# Fitting a two-helix minibinder to a PhoU domain

How do you hold on to a surface that is mostly greasy but dotted with charges? Hydrophobic side chains have to match its shape, while polar ones have to find partners that repay them for giving up water. That is the problem posed by this largely helical site on a PhoU domain-containing protein from Chitinilyticum.

The target's sequence: MAIPELEIPSGGTAASNPDLNWSQVRETILMLGLSVAQIRQAMLESTTSLDTLTDSFAATHGKIDDIRNMLHQLATPEGAELEQHIAEIDTINMRAVVAFQFYDRLTQRLDHACGSIACLADLVADPQRLYIPREWLGLQERIRSQFTMEQEHELFANIMKGMSLSEALKLVAAPSDGQPASGDVELF

The starting binder, 93 residues long: NPLFEAFKLIKKLQDAVEEFLGELEEIREELEKLLEEKDDDDDDDDDDDDEIAEIVYEAYKKFKKAFKKYQKDVAEIEEEVEELEEEFEEEEE

Predicted starting complex, target first:
């Protein structure tokens, strides 16, 4: 079976220059697609940190097992060996706490997305705003005003001019000068 | 009605994000509890290191499960959005 391309052939927003082809349905679908893309971008940024966290918890679990095995073999705790394992657990726990630093960025991006989705829902549900292109421009500006990173601006601009969701996400997934992603992250 | 279908997807995406944020908040609260309990137990309870490790590991498991479910939910919504866009473009012709 021949399946058409997965690109969205919408051509982007017309809210800044509305004509006979402007429609609130087109703007709704476009903004919904943007919301999905922003969420996928936040999830991509979390991938490396999640791998680090996974490794840290696997190491923590291994050290707990080591301590359990030592206690099983000894009648009473031995100071030096038990102290060494405790110190290693403290180190692993501290690394896990540090690895959770991506959590604030993920939470912030998701909070922004949630706010944007709520604003979109409110606009679509309001007959006095739904059919007014200027209201859609206002929504776009509100969303853009939340961005703190160039990558957010880039994704927004690409989606608004009609780039497909798949293509826009590929550009986000190709980091410029950061460390390469460890592991084979599937493209969104 | 494509507007109605789009609104249903907006609500579905809103629900997915809110559910995930709620789980993230629960996980954050457990981690903050861990930080507060770091020197809390001074009454001859020597479970501090095991308790901390268990709290951290449970937080990791909760996050991984929630994140995987969220990724699946978003991917399903993404496919539905692409289908809706294609249907709308066909109707414009």
């Amino acid at each position: 079976m021949a399946i058409p391309e997965l690109e969205i052939p919408s051509g982007g927003t017309a809210a800044s220059n509305p004509d006979l082809n402007w429609s609130q349905v087109r703007e709704t679908i476009l903004m919904l697609g943007l919301s999905v893309a922003q969420i996928r971008q936040a999830m991509l940024e979390s991938t490396t940190s999640l791998d680090t966290l996974t490794d840290s918890f696997a190491a923590t679990h291994g050290k707990i097992d080591d301590i359990r095995n030592m206690l099983h073999q000894l009648a009473t705790p031995e100071g030096a060996e038990l102290e060494q394992h405790i110190a290693e657990i403290d180190t692993i726990n501290m690394r896990a706490v540090v690895a959770f630093q991506f959590y604030d960025r993920l939470t912030q991006r998701l909070d922004h997305a949630c706010g944007s989705i709520a604003c979109l829902a409110d606009l679509v549900a309001d007959p006095q705003r739904l059919y007014i292109p200027r209201e859609w421009l206002g929504l776009q500006e509100r969303i853009r005003s939340q961005f703190t990173m160039e990558q957010e601006h880039e994704l927004f601009a690409n989606i608004m001019k009609g780039m497909s969701l798949s293509e826009a996400l590929k550009l986000v997934a190709a980091p410029s000068d950061g460390q390469p992603a460890s592991g084979d992250v599937e493209l969104f | 009605n494509p507007l109605f279908e789009a609104f249903k997807l907006i609500k579905k995406l809103q629900d997915a994000v809110e559910e995930f944020l709620g789980e993230l908040e629960e996980i954050r609260e457990e981690l903050e509890k861990l930080l507060e309990e770091k020197d809390d137990d001074d009454d001859d309870d020597d479970d501090d290191d095991d308790e901390i490790a268990e709290i951290v590991y449970e937080a990791y498991k909760k996050f991984k499960k929630a994140f995987k479910k969220y990724q699946k939910d978003v991917a399903e919504i993404e496919e539905e959005v692409e289908e809706l866009e294609e249907e709308f473009e066909e109707e414009e012709e």

Nothing here is measured in a lab: every structure and every outcome is computed. A script picks the swaps and applies them to the working design, the best one so far.

## 1. Q14L+Y60V+E85A

Does Q14L+Y60V+E85A weaken or strengthen the binder's predicted association with the target? It weakens it.

Beforehand, Q14 in the binder's first helix rests on target I117. In the second helix, Y60 covers target L53, T54 and F57, and E85 lies against target I29. The variant cannot be placed reliably, so there are no new contacts to read and no single swap to blame. We keep the starting design.

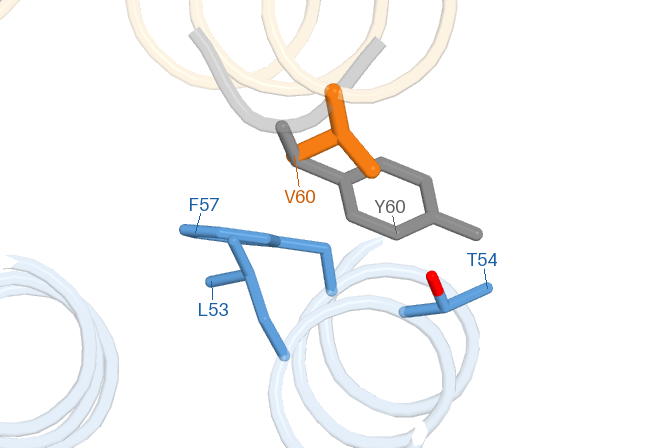
Y60V near target L53, T54 and F57, with the old side chain gray, the new one orange and target residues blue. Dashes in these pictures mark polar contacts in a single prediction; the text goes by what most predictions agree on, which may be fewer bonds.

## 2. Y60V

Does Y60V alone compromise binding? Yes, the prediction is worse.

Where tyrosine spans target L53, T54 and F57, valine reaches only F57, and the binder shifts position. A broad ring probably covers this patch better than a short, branched side chain. The swap is dropped.

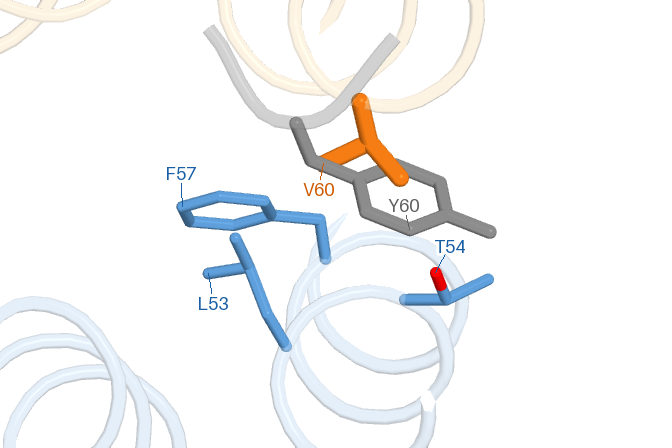
Y60V with target L53, T54 and F57.

## 3. Q14L+Y60V+Y70A

Is binding enhanced by Q14L+Y60V+Y70A? No, it is predicted to diminish.

L14 adds target C114 to its I117 contact, and V60 keeps the tyrosine's three neighbors this time, though presumably with less surface. In the second helix, Y70 gives up target I39 and L110 as an alanine that just grazes M43. Since Y60V hurts by itself, we cannot convict the other two swaps. None is kept.

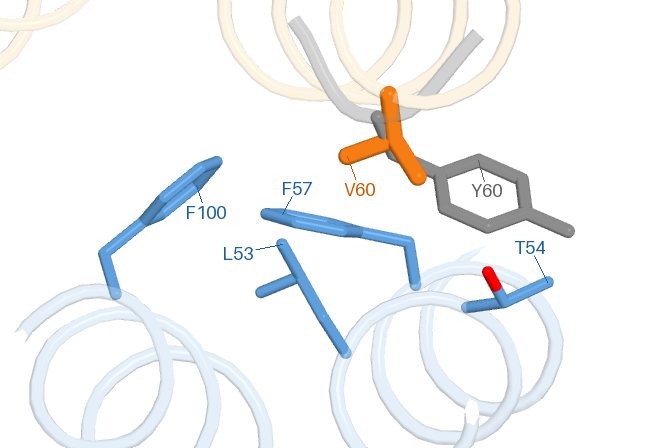
Y60V among target L53, T54, F57 and F100.

## 4. E25R

Is modelled binding stronger or weaker with E25R? Stronger.

E25, in the first helix, has no lasting contact with the target, and arginine only brushes target D111. Replacing a negative charge with a positive one near an aspartate plausibly helps, especially on such an acidic binder, although no salt bridge appears. E25R joins the working design.

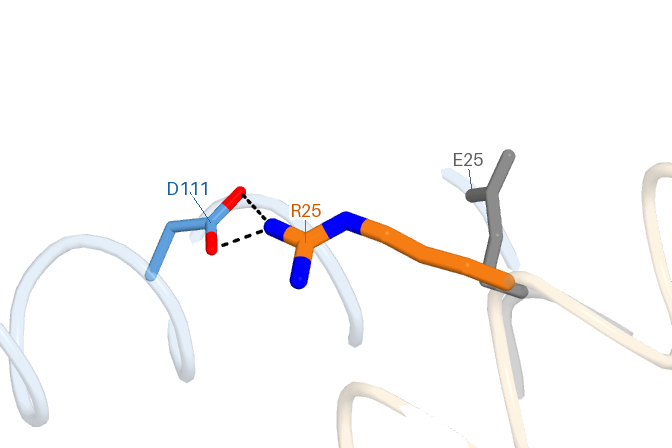
E25R and target D111.

## 5. Y57E+Y60N+E78Q

Following Y57E+Y60N+E78Q, how does the binder compare with the working design? It is predicted to bind far worse.

All three swaps sit in the second helix. Binder position 57 loses its contact with target F57. Y60, which now covers target L50, L53, T54 and F57 and hydrogen-bonds to T54, becomes an asparagine that hardly reaches L50 and T54. E78 trades its salt bridge to target R40 for a hydrogen bond, and the binder shifts. Lost packing and lost charge pairing could both matter. All three are discarded.

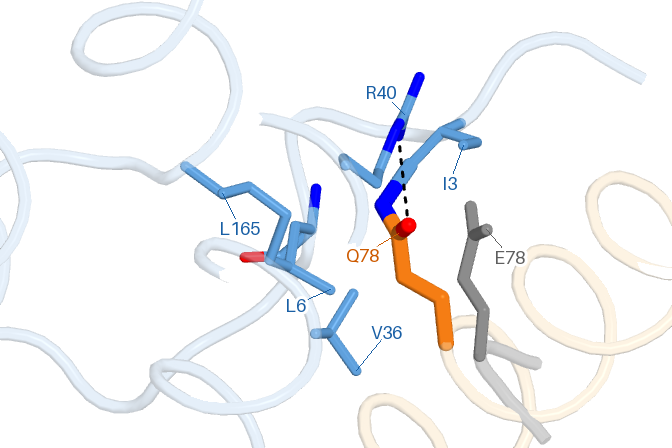
E78Q with target I3, L6, V36, R40 and L165, the old binder laid onto the new pose.

## 6. E92N

Does E92N weaken or strengthen the predicted association? It does neither.

E92, at the end of the second helix, forms a salt bridge with target R26 that asparagine does not replace. A charge pair so near the chain's end may be too mobile and exposed to be worth much. E92 stays.

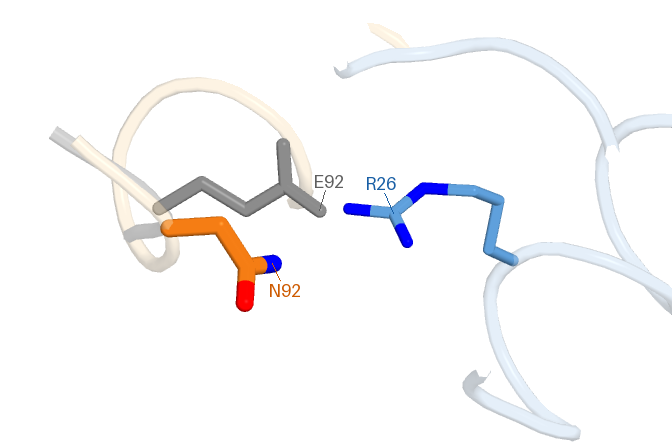
E92N and target R26.

## 7. E85V

Does E85V compromise binding? Yes, severely, according to the prediction.

In the working design, E85 lies on target I29 and hydrogen-bonds to the backbone of target L165. Valine cannot make that bond and only skims target P9 and I29. Binder F67, E82 and E92 also lose contacts. The position seems to prefer a long, polar side chain, and valine's poor fit in helices may add to the cost. We keep E85.

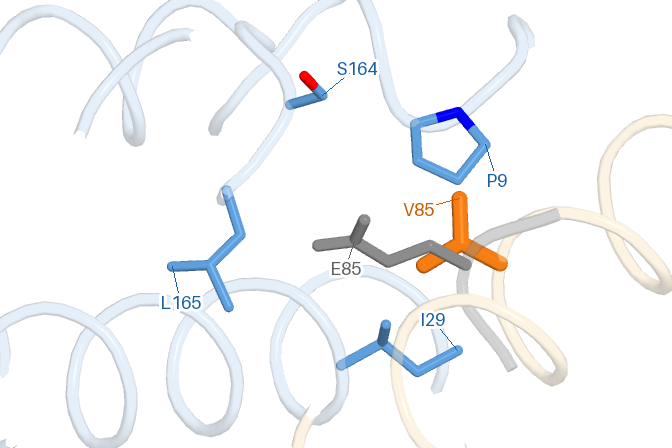
E85V among target P9, I29, S164 and L165.

## 8. V17W+F63I+E82T

Is binding enhanced by V17W+F63I+E82T? No, it is predicted to fall sharply.

V17, in the first helix, sits against target I39 and C114. In the second, F63 nestles among target L50, F102, Y103 and L106, while E82 touches target S166. The variant has no dependable placement. Tryptophan may crowd a valine's space and isoleucine may underfill a ring's, but these effects cannot be separated. Nothing carries forward.

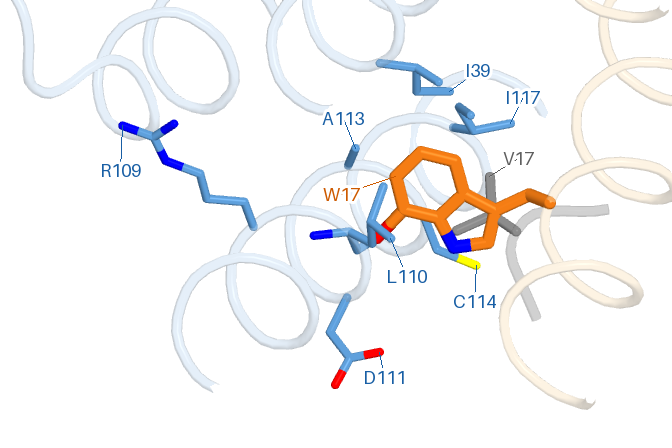
V17W near target I39, R109, L110, D111, A113, C114 and I117.

## 9. L9I

Is predicted binding stronger or weaker with L9I? Neither; it is about equal.

Both side chains rest on target L32 from the first helix. They share a size and a greasy character, which appears to be enough here. L9 remains.

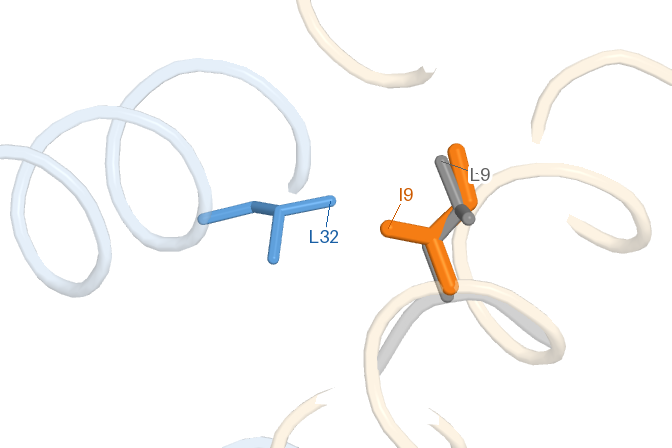
L9I and target L32.

## 10. D50E+Y70A+E90K

Following D50E+Y70A+E90K, how does the binder compare with the working design? It is predicted to bind better.

Binder positions 50 and 90, both in the second helix, make no consistent target contact before or after. Y70 lies on target I39 and M43, whereas alanine merely grazes M43. Binder L13, L21 and F67 each lose a contact too, so the contacts do not explain the gain. No one swap earns the credit, but the large ring at 70 looks dispensable in this company. All three enter the working design.

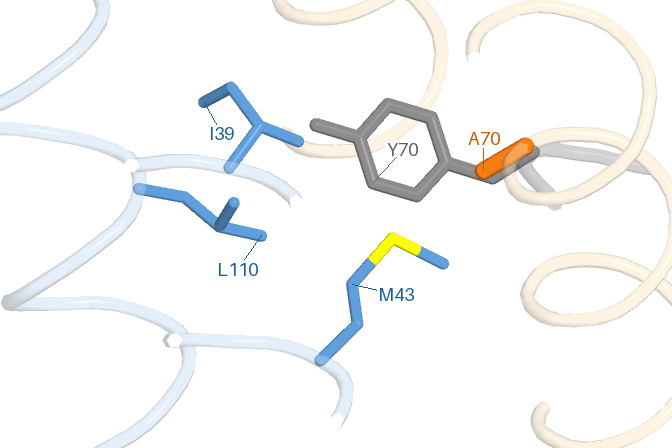
Y70A with target I39, M43 and L110.

## 11. D46I

Does D46I weaken or strengthen the modelled association? Neither, to any clear degree.

D46 sits in the acidic stretch at the start of the second helix, with no regular target partner. Isoleucine reaches target I86, but a hydrophobic contact this far out seems to add little. The swap is not kept.

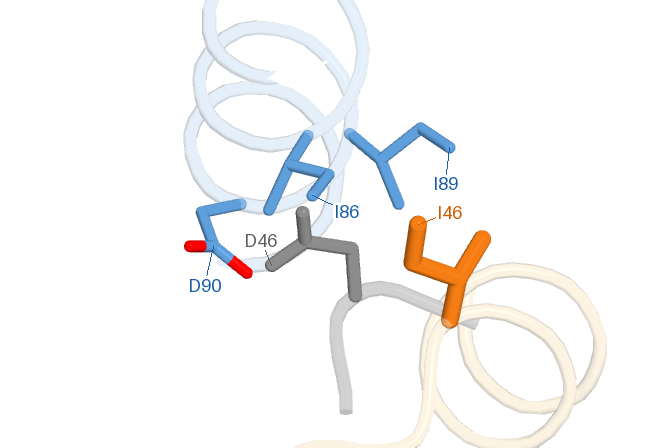
D46I near target I86, I89 and D90.

## 12. V56G+E85A+F88W

Does V56G+E85A+F88W compromise binding? Yes, it is expected to.

In the second helix, V56 lightly touches target F57, A96 and V97, and glycine retains only a trace of F57. E85's contacts with target I29, S164 and L165, now faint, give way to faint ones with target E7 and I29. W88 covers target V25, R26 and I29 just as F88 does. Glycine may loosen the helix, and alanine removes the polar reach at 85, but neither is tested alone. The working design stands.

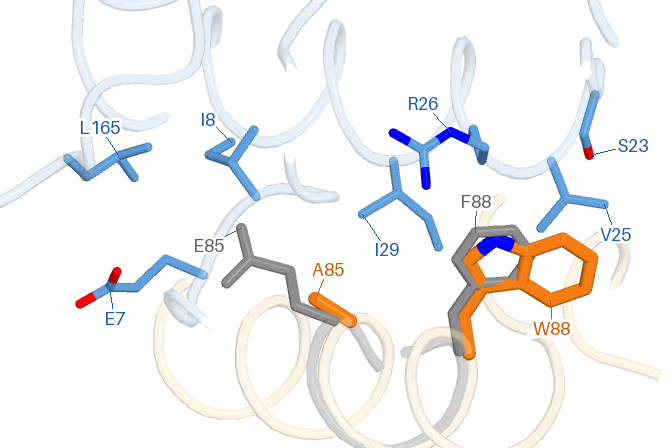
F88W and E85A among target E7, I8, S23, V25, R26, I29 and L165.

## 13. I10A

Is binding enhanced by I10A? No, the prediction drops steeply.

From the first helix, I10 fits against target L32, L120 and A121. Alanine scarcely reaches target L32, I117 and L120. Binder F7, E18 and Q71 lose contacts, although L13 and V17 gain some. The likely cost is an unfilled hydrophobic hollow, so I10 stays.

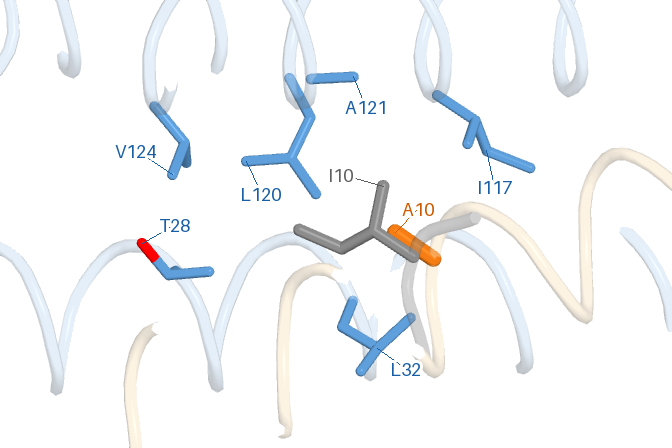
I10A among target T28, L32, I117, L120, A121 and V124.

## 14. D49K+F63Y+K64R

Is computed binding stronger or weaker with D49K+F63Y+K64R? Neither; it is much the same.

D49, early in the second helix, sits near the like charge of target D90. Lysine instead leans on D90 and makes a backbone hydrogen bond with target N93. Y63 keeps the phenylalanine's four neighbors and adds a hydrogen bond to target S46, while binder position 64 stays clear of the target. The new bonds may only replace bonds to water. These swaps are left behind.

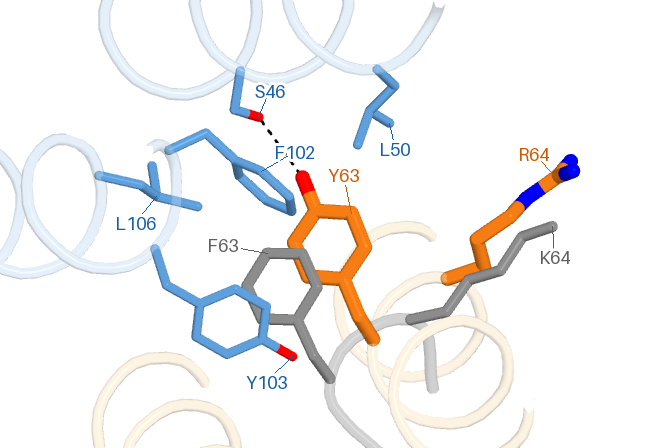
F63Y and K64R with target S46, L50, F102, Y103 and L106.

## 15. Y57E

Following Y57E, how does the binder compare with the working design? It is predicted to bind comparably.

Glutamate still lies against target F57, as tyrosine does, and adds a hydrogen bond to target H61. A ring appears optional here, which points toward Y60N or E78Q as the trouble in design 5, though the working design has changed since. Y57 is retained.

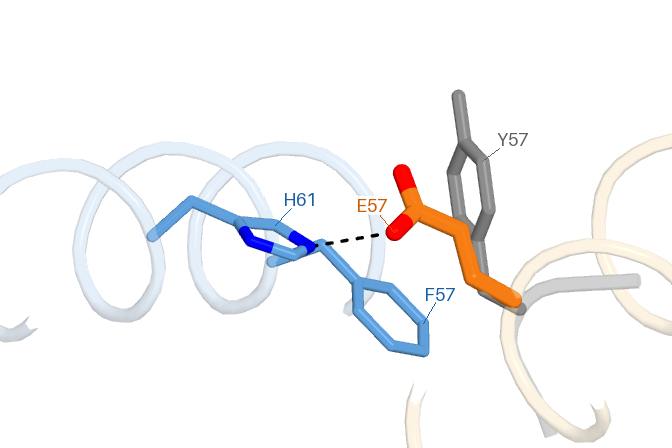
Y57E with target F57 and H61.

## 16. E85Q

Does E85Q weaken or strengthen the predicted association? It does neither.

Glutamate lightly touches target I29, S164 and L165, and glutamine settles against I29. Alongside the valine result, this suggests that length and polarity matter more at 85 than charge. The working design is unchanged.

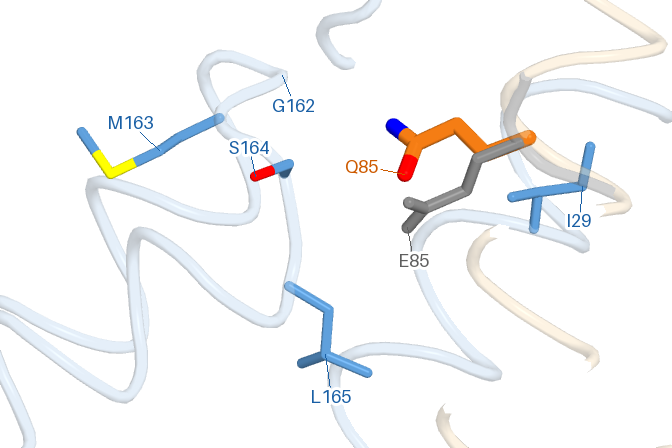
E85Q among target I29, G162, M163, S164 and L165.

## What this target wants

The best binder is design 10, carrying E25R+D50E+Y70A+E90K. It is predicted to bind far better than the start, with a confidently modelled interface.

Its sequence: NPLFEAFKLIKKLQDAVEEFLGELREIREELEKLLEEKDDDDDDDDDDDEEIAEIVYEAYKKFKKAFKKAQKDVAEIEEEVEELEEEFEKEEE

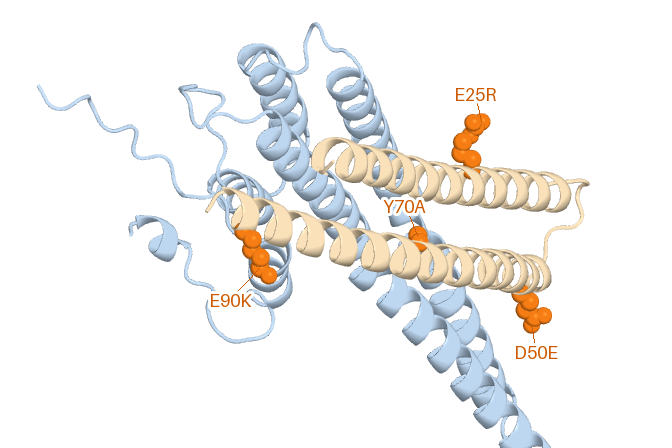
The final complex, with the target pale blue, the binder pale orange and side chains that differ from the start as orange spheres.

The predictions favor a substantial hydrophobic side chain at binder position 10, against target L32, L120 and A121, and a broad ring at 60, over target L50, L53 and F57. At 85, beside target I29, they favor a long polar residue, either glutamate or glutamine. At 25, near target D111, arginine beats glutamate.

Binder V17 on target I39, F63 against target F102 and Y103, and E78 paired with target R40 look worth preserving, though they are only changed in groups. Binder positions 9, 46, 57 and 92 tolerate the swaps tried, and alanine serves at 70 alongside E50 and K90.

Avoid shrinking 10 or 60, or putting valine at 85. And do not assume that an extra contact or hydrogen bond will improve predicted binding: here, keeping the hydrophobic patches covered appears to matter more.